How do you cover an exposed phenylalanine when the surface around it carries charges of both signs? That is the problem posed by this largely helical site on a copper chaperone from Chloroflexota (the sequence may represent one domain of the protein).

Target: MQKTFTIPTISCNHCLMSIKRELKFVDGVDYIDGHVEAKTVLVSYTSDAALDQARAALAEAGYAPTN

Starting minibinder, 89 residues: SELKQEVDYLEEEIESAIKMVRRLRRRIRGAARAVAATGSAAAIRHFRALRRQLRKAKKYIRRLRVELKVAEKRSGYKGKHHHHLLLQQ

Co-folded model of the target and the binder:
């Protein structure tokens, strides 16, 4: 299952590195790709619960997705 | 040099990972309160998921500290935050 997060606070490649780091330890979520200009991150996930955990981790780090 | 750049990179990554651990500890305290208040299966699962994330993050930091010591030995360069980063938990 894949999800494209839109994350308005992405401004540079360092933001993508931070997001990748935050997601590294969320079970059932894998970082696939990120786009600075589009302010998006593509992830794969194994369950809705895993996706919710990823969303929460990103929000706490200052990278709250709009979706 | 590339060796000095690796030391600086590892120091920055360790600092960033430590900040992540601090946020995770705060979230775990909140999740523990939710378990105490509700006892719900969802609250318990969330709490346990955060504890797993914390264990993985701490293991990552330990690996980075080993890599940093190796990089410092190879380069002869101690980064700006060397002493401070080795003492943090």
């Amino acid at each position: 299952m894949q999800k494209t997060f839109t994350i308005p606070t992405i401004s540079c490649n360092h933001c993508l590195m931070s997001i990748k780091r935050e997601l590294k330890f969320v079970d059932g979520v894998d970082y696939i790709d990120g786009h600075v200009e589009a302010k998006t991150v593509l992830v794969s996930y194994t369950s809705d619960a895993a996706l919710d955990q990823a969303r929460a981790a990103l929000a706490e780090a200052g990278y709250a997705p709009t979706n | 040099s590339e060796l000095k750049q690796e030391v600086d990179y590892l120091e920055e990554e360790i600092e960033s990972a430590i900040k992540m651990v601090r946020r995770l500890r705060r979230r775990i305290r909140g999740a523990a309160r939710a378990v105490a208040a509700t006892g719900s299966a969802a609250a318990i699962r969330h709490f346990r998921a955060l504890r797993r994330q914390l264990r993985k993050a701490k293991k990552y930091i330990r690996r980075l500290r080993v890599e940093l010591k190796v990089a410092e030995k190879r380069s002869g360069y101690k980064g700006k935050h060397h002493h401070h980063l080795l003492l943090q938990q």

All structures and changes in binding here are computed, not measured.

The binder meets the site with two helices. Helix 1 runs past target R21, E22, F25, A57, E60 and A61, while helix 2 faces target K24 through D27 and reaches target Q53. Substitutions are always in the binder, and each trial is made on, and compared with, the best design so far, which I call the parent.

Trial 1 is A49K, and if I had to sum up the prediction, it'd be "much worse." Binder A49, on helix 2, only grazes target Q53. With lysine there, the binder has no reliable modelled placement. My inference is that a long, charged side chain fits poorly where a methyl group sat.

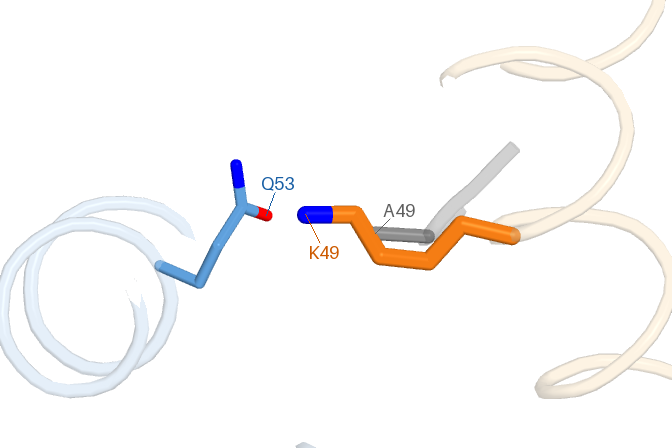
Binder A49K near target Q53, with the old side chain gray, the new one orange and the target residue blue. In every panel, a dashed line is a polar contact in that particular model; the discussion ignores those that don't recur across predictions.

If K56N is introduced, as in trial 2, the predicted verdict for binding is impairment. On helix 2, K56 lies against target F25 and forms a salt bridge with target D27. Asparagine keeps the ring contact but loses the bridge, and binder H46 also loses its hydrogen bond to target Q53. Lysine probably suits this spot because it offers both a hydrocarbon stem and a charged tip.

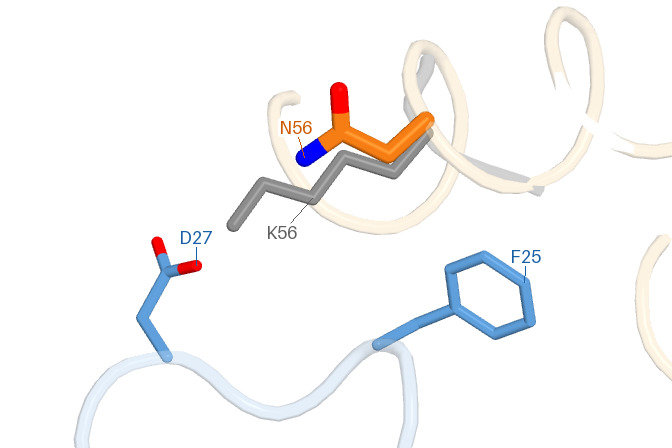
Binder K56N with target F25 and D27.

Trial 3, E13A versus the parent: far weaker predicted binding. E13, on helix 1, rests against target R21 and pairs with its charge. Alanine has neither the reach nor the carboxylate, which may be why no dependable complex emerges.

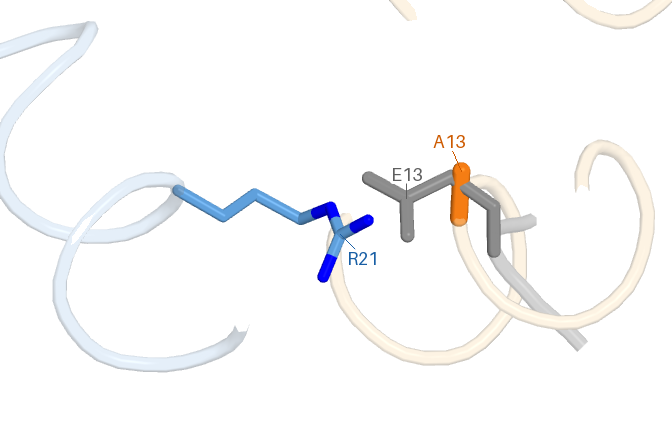
Binder E13A with target R21.

Trial 4 combines S16Q and H46N, and in a word the prediction is "better." Binder position 16 contacts target R21 before and after, and N46 keeps the hydrogen bond that histidine made to target Q53. Glutamine may offer the arginine more surface, but the contacts don't explain the gain or say which substitution earns it. Both go into the new parent.

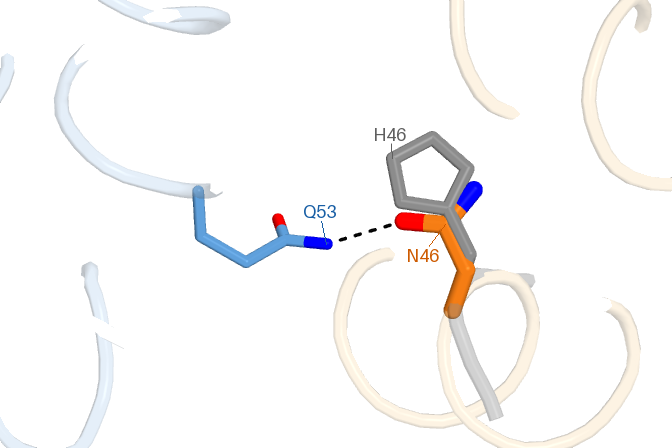
Binder H46N with target Q53.

Introduce R23W and R26K together in trial 5, and binding is expected to suffer badly. On helix 1, R23 bridges to target E22 and touches target E60 and A61, while R26 bridges to that same E60. The variant cannot be placed with confidence. Putting a bulky neutral ring and a shorter cation over this acidic patch is a plausible cause, though their effects can't be separated.

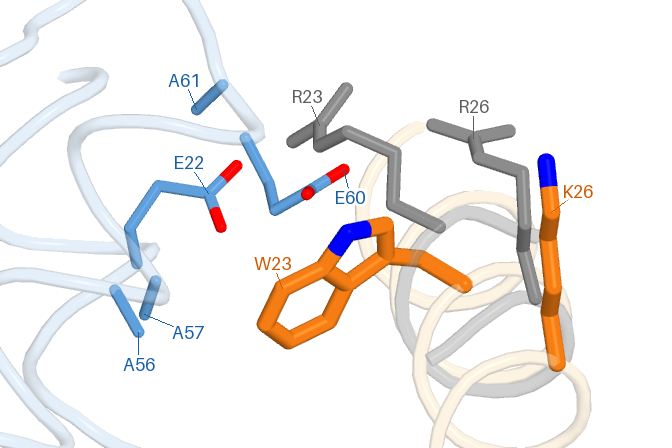
Binder R23W and R26K with target E22, A56, A57, E60 and A61.

Trial 6, A17G plus L50F against the parent: roughly equivalent in predicted binding. Glycine gives up a faint contact with target R21, and position 50 goes from brushing target Q53 to brushing target A57 and E60. Binder R27 gains a salt bridge to target E22, and binder A49 settles against target Q53. Meanwhile, binder R23 leaves target A61, and binder N46 and Q53 lose their hydrogen bonds to target Q53. These shifts may cancel, and neither substitution is kept.

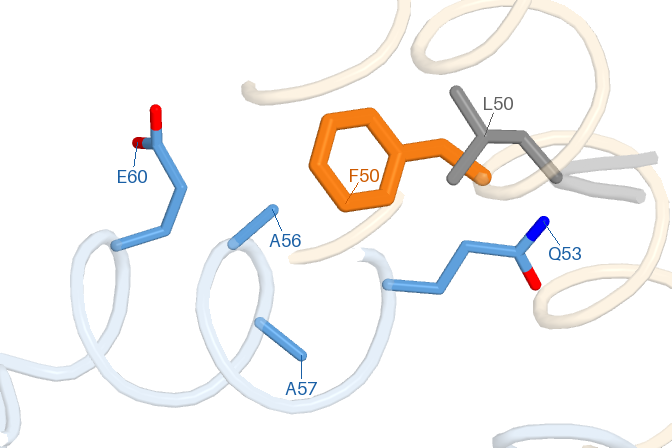
Binder L50F with target Q53, A56, A57 and E60.

My summary of the prediction for K56Y, trial 7, is "far worse." Tyrosine still lies against target F25 but cannot form lysine's salt bridge to target D27. As with asparagine, ring contact alone seems insufficient, and the added bulk may explain the larger penalty.

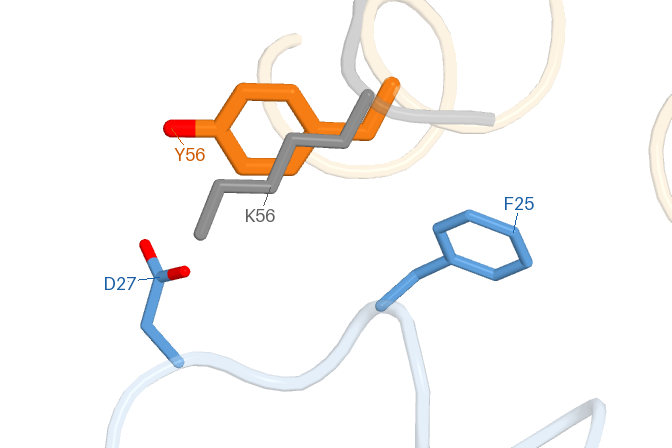
Binder K56Y with target F25 and D27.

With Y60E in trial 8, the computed verdict is weaker binding. The helix 2 tyrosine leans on target K24 and F25. Glutamate makes a salt bridge to that lysine and still touches the ring, but binder A57 loses its contact with target F25. I infer that a broad aromatic face is worth more here than an ion pair that must compete with water.

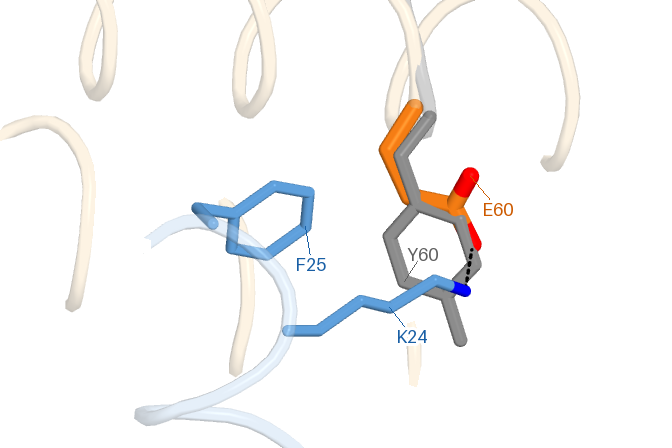
Binder Y60E with target K24 and F25.

Trial 9 sets E13P with R52L against the parent, and modelled binding is much weaker. Proline hardly reaches target R21, and leucine, on helix 2, touches target D27 without complementing its charge. Each position loses its salt bridge, although binder A49 gains contact with target Q53. Proline may also distort helix 1, so there are several suspects.

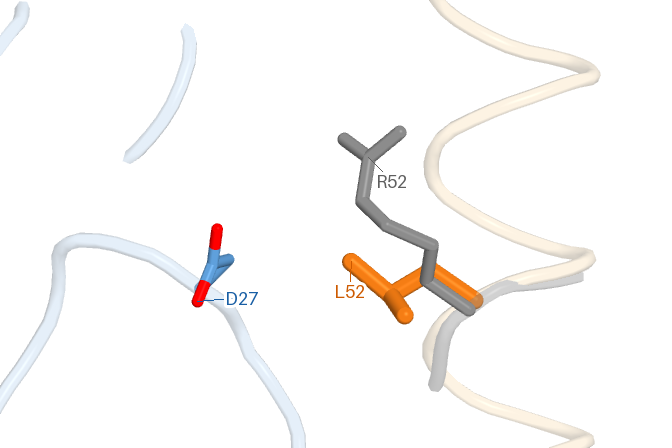
Binder R52L with target D27.

For L50N with K56F, trial 10, I'd put the prediction down as "much worse." In the parent, L50 skims target Q53 and K56 engages target F25 and D27; the variant has no trustworthy bound arrangement. This fits the other losses of K56, though asparagine, a poor helix former, could add to the damage.

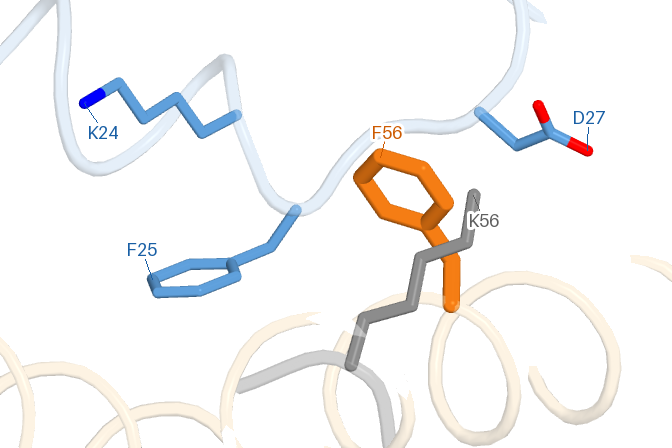
Binder K56F with target K24, F25 and D27.

If A17T goes in, as in trial 11, binding is predicted to improve. On helix 1, alanine only grazes target R21, whereas threonine also reaches lightly to target F25. Binder A49 closes onto target Q53, and binder M20 loses contact with target R21. The small branched side chain may fill space beside the ring. T17 joins the parent.

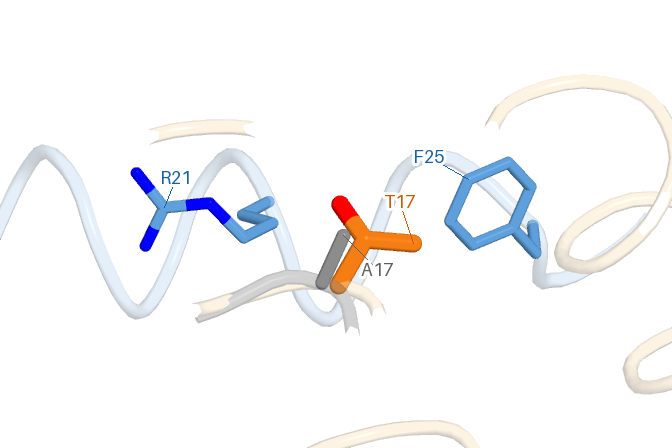
Binder A17T with target R21 and F25.

Trial 12, M20E and A49H versus this parent: far weaker, by prediction. Binder M20, on helix 1, lies across target E22 and F25. Glutamate keeps those contacts but brings its negative charge close to that of E22. Histidine touches target Q53 as alanine did. Repulsion is a likely cause, but enlarging position 49 may hurt too, as A49K suggests.

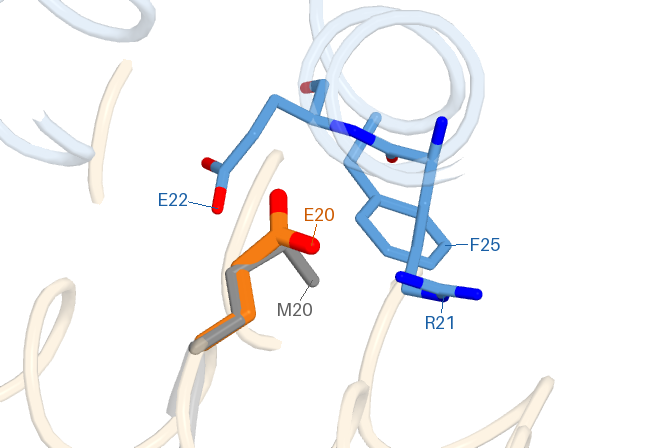
Binder M20E with target R21, E22 and F25.

One word for the predicted effect of R23Q in trial 13 would be "worse." Arginine bridges to target E22 and contacts target A61, while glutamine just brushes E22. Binder R27 also loses target A57, although binder M20 regains target R21. This single substitution suggests that position 23 benefits from arginine's charge, its reach or both.

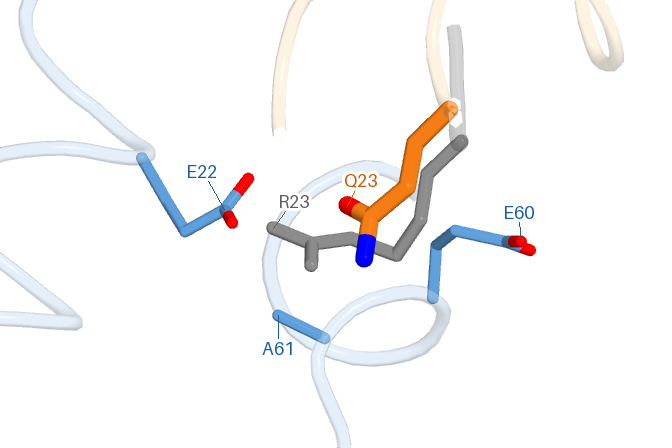
Binder R23Q with target E22, E60 and A61.

Make M20R and R23K together in trial 14, and the expected verdict is severe impairment. R20 keeps methionine's contacts with target E22 and F25 and adds a salt bridge to E22. K23 loses the bridge that arginine made there and only skirts target E22, E60 and A61. Apparently, moving the bridge to a neighbouring helical turn is no equal trade, though either substitution could be responsible.

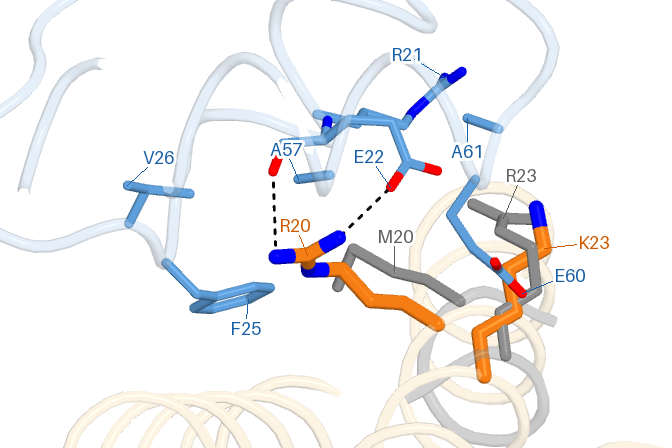
Binder M20R and R23K with target residues including R21, E22, F25, E60 and A61.

Trial 15, M20L versus the parent: stronger predicted binding. Leucine retains contact with target E22 and F25 and adds target R21. Its compact, branched hydrocarbon probably fits the ring and the nonpolar stems of these charged residues, with less flexibility to surrender than methionine. L20 is carried forward.

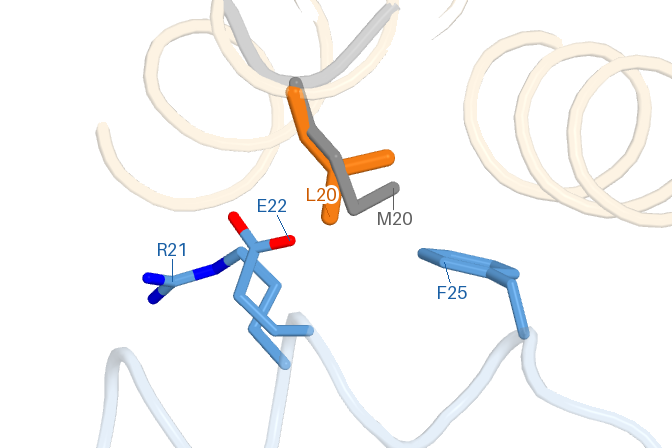
Binder M20L with target R21, E22 and F25.

I'd sum up Q16E, trial 16, as "neutral" for predicted binding. Either side chain rests against target R21, and glutamate forms no salt bridge with it despite the opposite charge. Binder R26 gains a bridge to target E60, with no clear overall benefit. The parent keeps Q16.

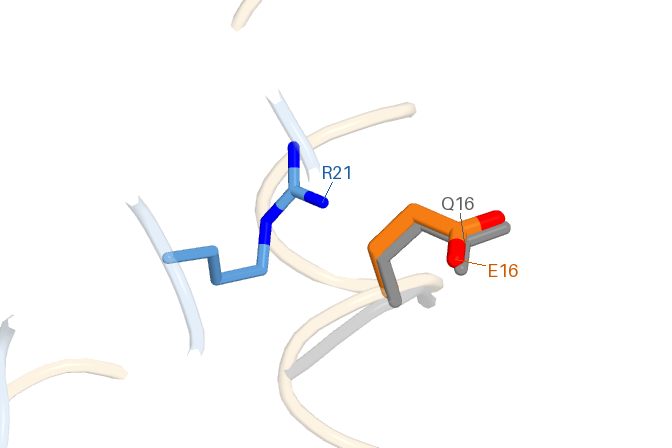
Binder Q16E with target R21.

If E2A is introduced in trial 17, the forecast is essentially no change in binding. Neither side chain holds a lasting contact with the target from this spot at the start of helix 1, which probably explains the indifference. E2 stays.

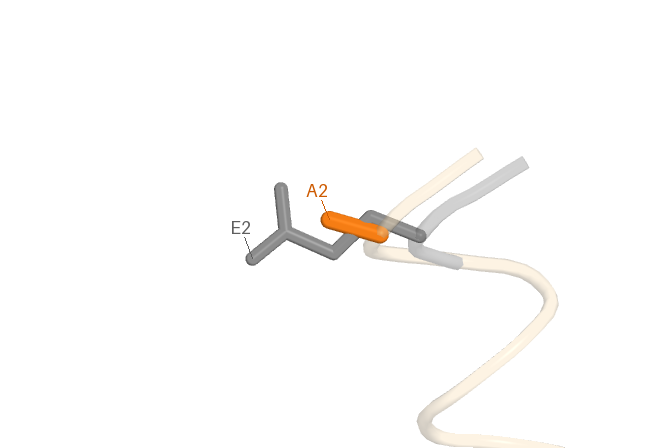
Binder E2A, with no target residue close enough to draw.

Trial 18, Y60W against the parent: about equivalent in modelled binding. Tryptophan covers target K24 and F25 as tyrosine does. Taken with Y60E, this suggests that an aromatic surface helps but a larger one adds little. Y60 is retained.

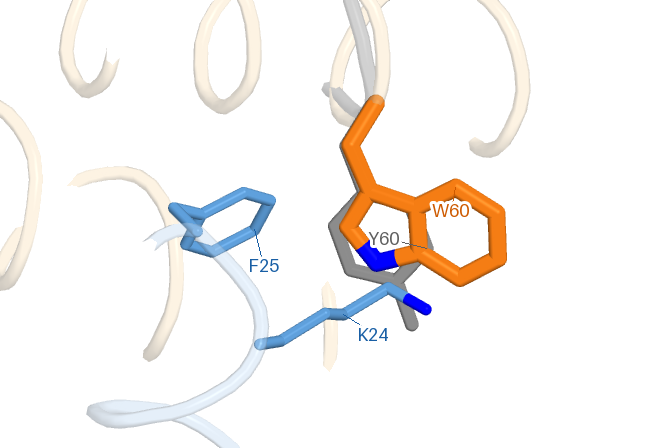
Binder Y60W with target K24 and F25.

The best design overall comes from trial 15 and carries S16Q, A17T, M20L and H46N. It is predicted to bind far better than the start, with a confidently modelled interface.

Final sequence: SELKQEVDYLEEEIEQTIKLVRRLRRRIRGAARAVAATGSAAAIRNFRALRRQLRKAKKYIRRLRVELKVAEKRSGYKGKHHHHLLLQQ

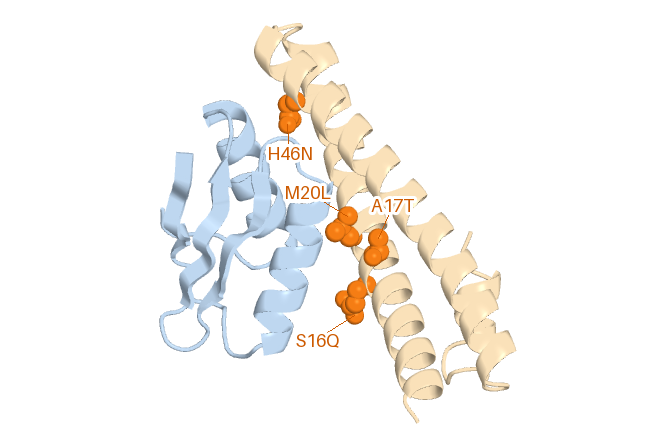
The final complex, with the target pale blue, the binder pale orange and the side chains changed by S16Q, A17T, M20L and H46N as orange spheres.

So what does this target want? The predictions favor surrounding target F25 with nonpolar surface: leucine at binder position 20, threonine at 17 and an aromatic ring at 60, alongside binder Q53, K56 and A57. Around that patch they favor well-placed opposite charges, with binder E13 at target R21, binder R23 at target E22 and binder K56 at target D27. Binder R52 also pairs with D27, though its contribution is never isolated. Binder Q16, against target R21, and N46, hydrogen bonded to target Q53, are favored as a pair.

The predictions argue against removing the charge at binder position 13, 23 or 56, swapping the ring at 60 for an acid, or replacing the small A49 with lysine. Charge at position 20 also looks risky, although that evidence comes only from paired substitutions. A new salt bridge is no guarantee of better predicted binding, so check which existing contacts it costs.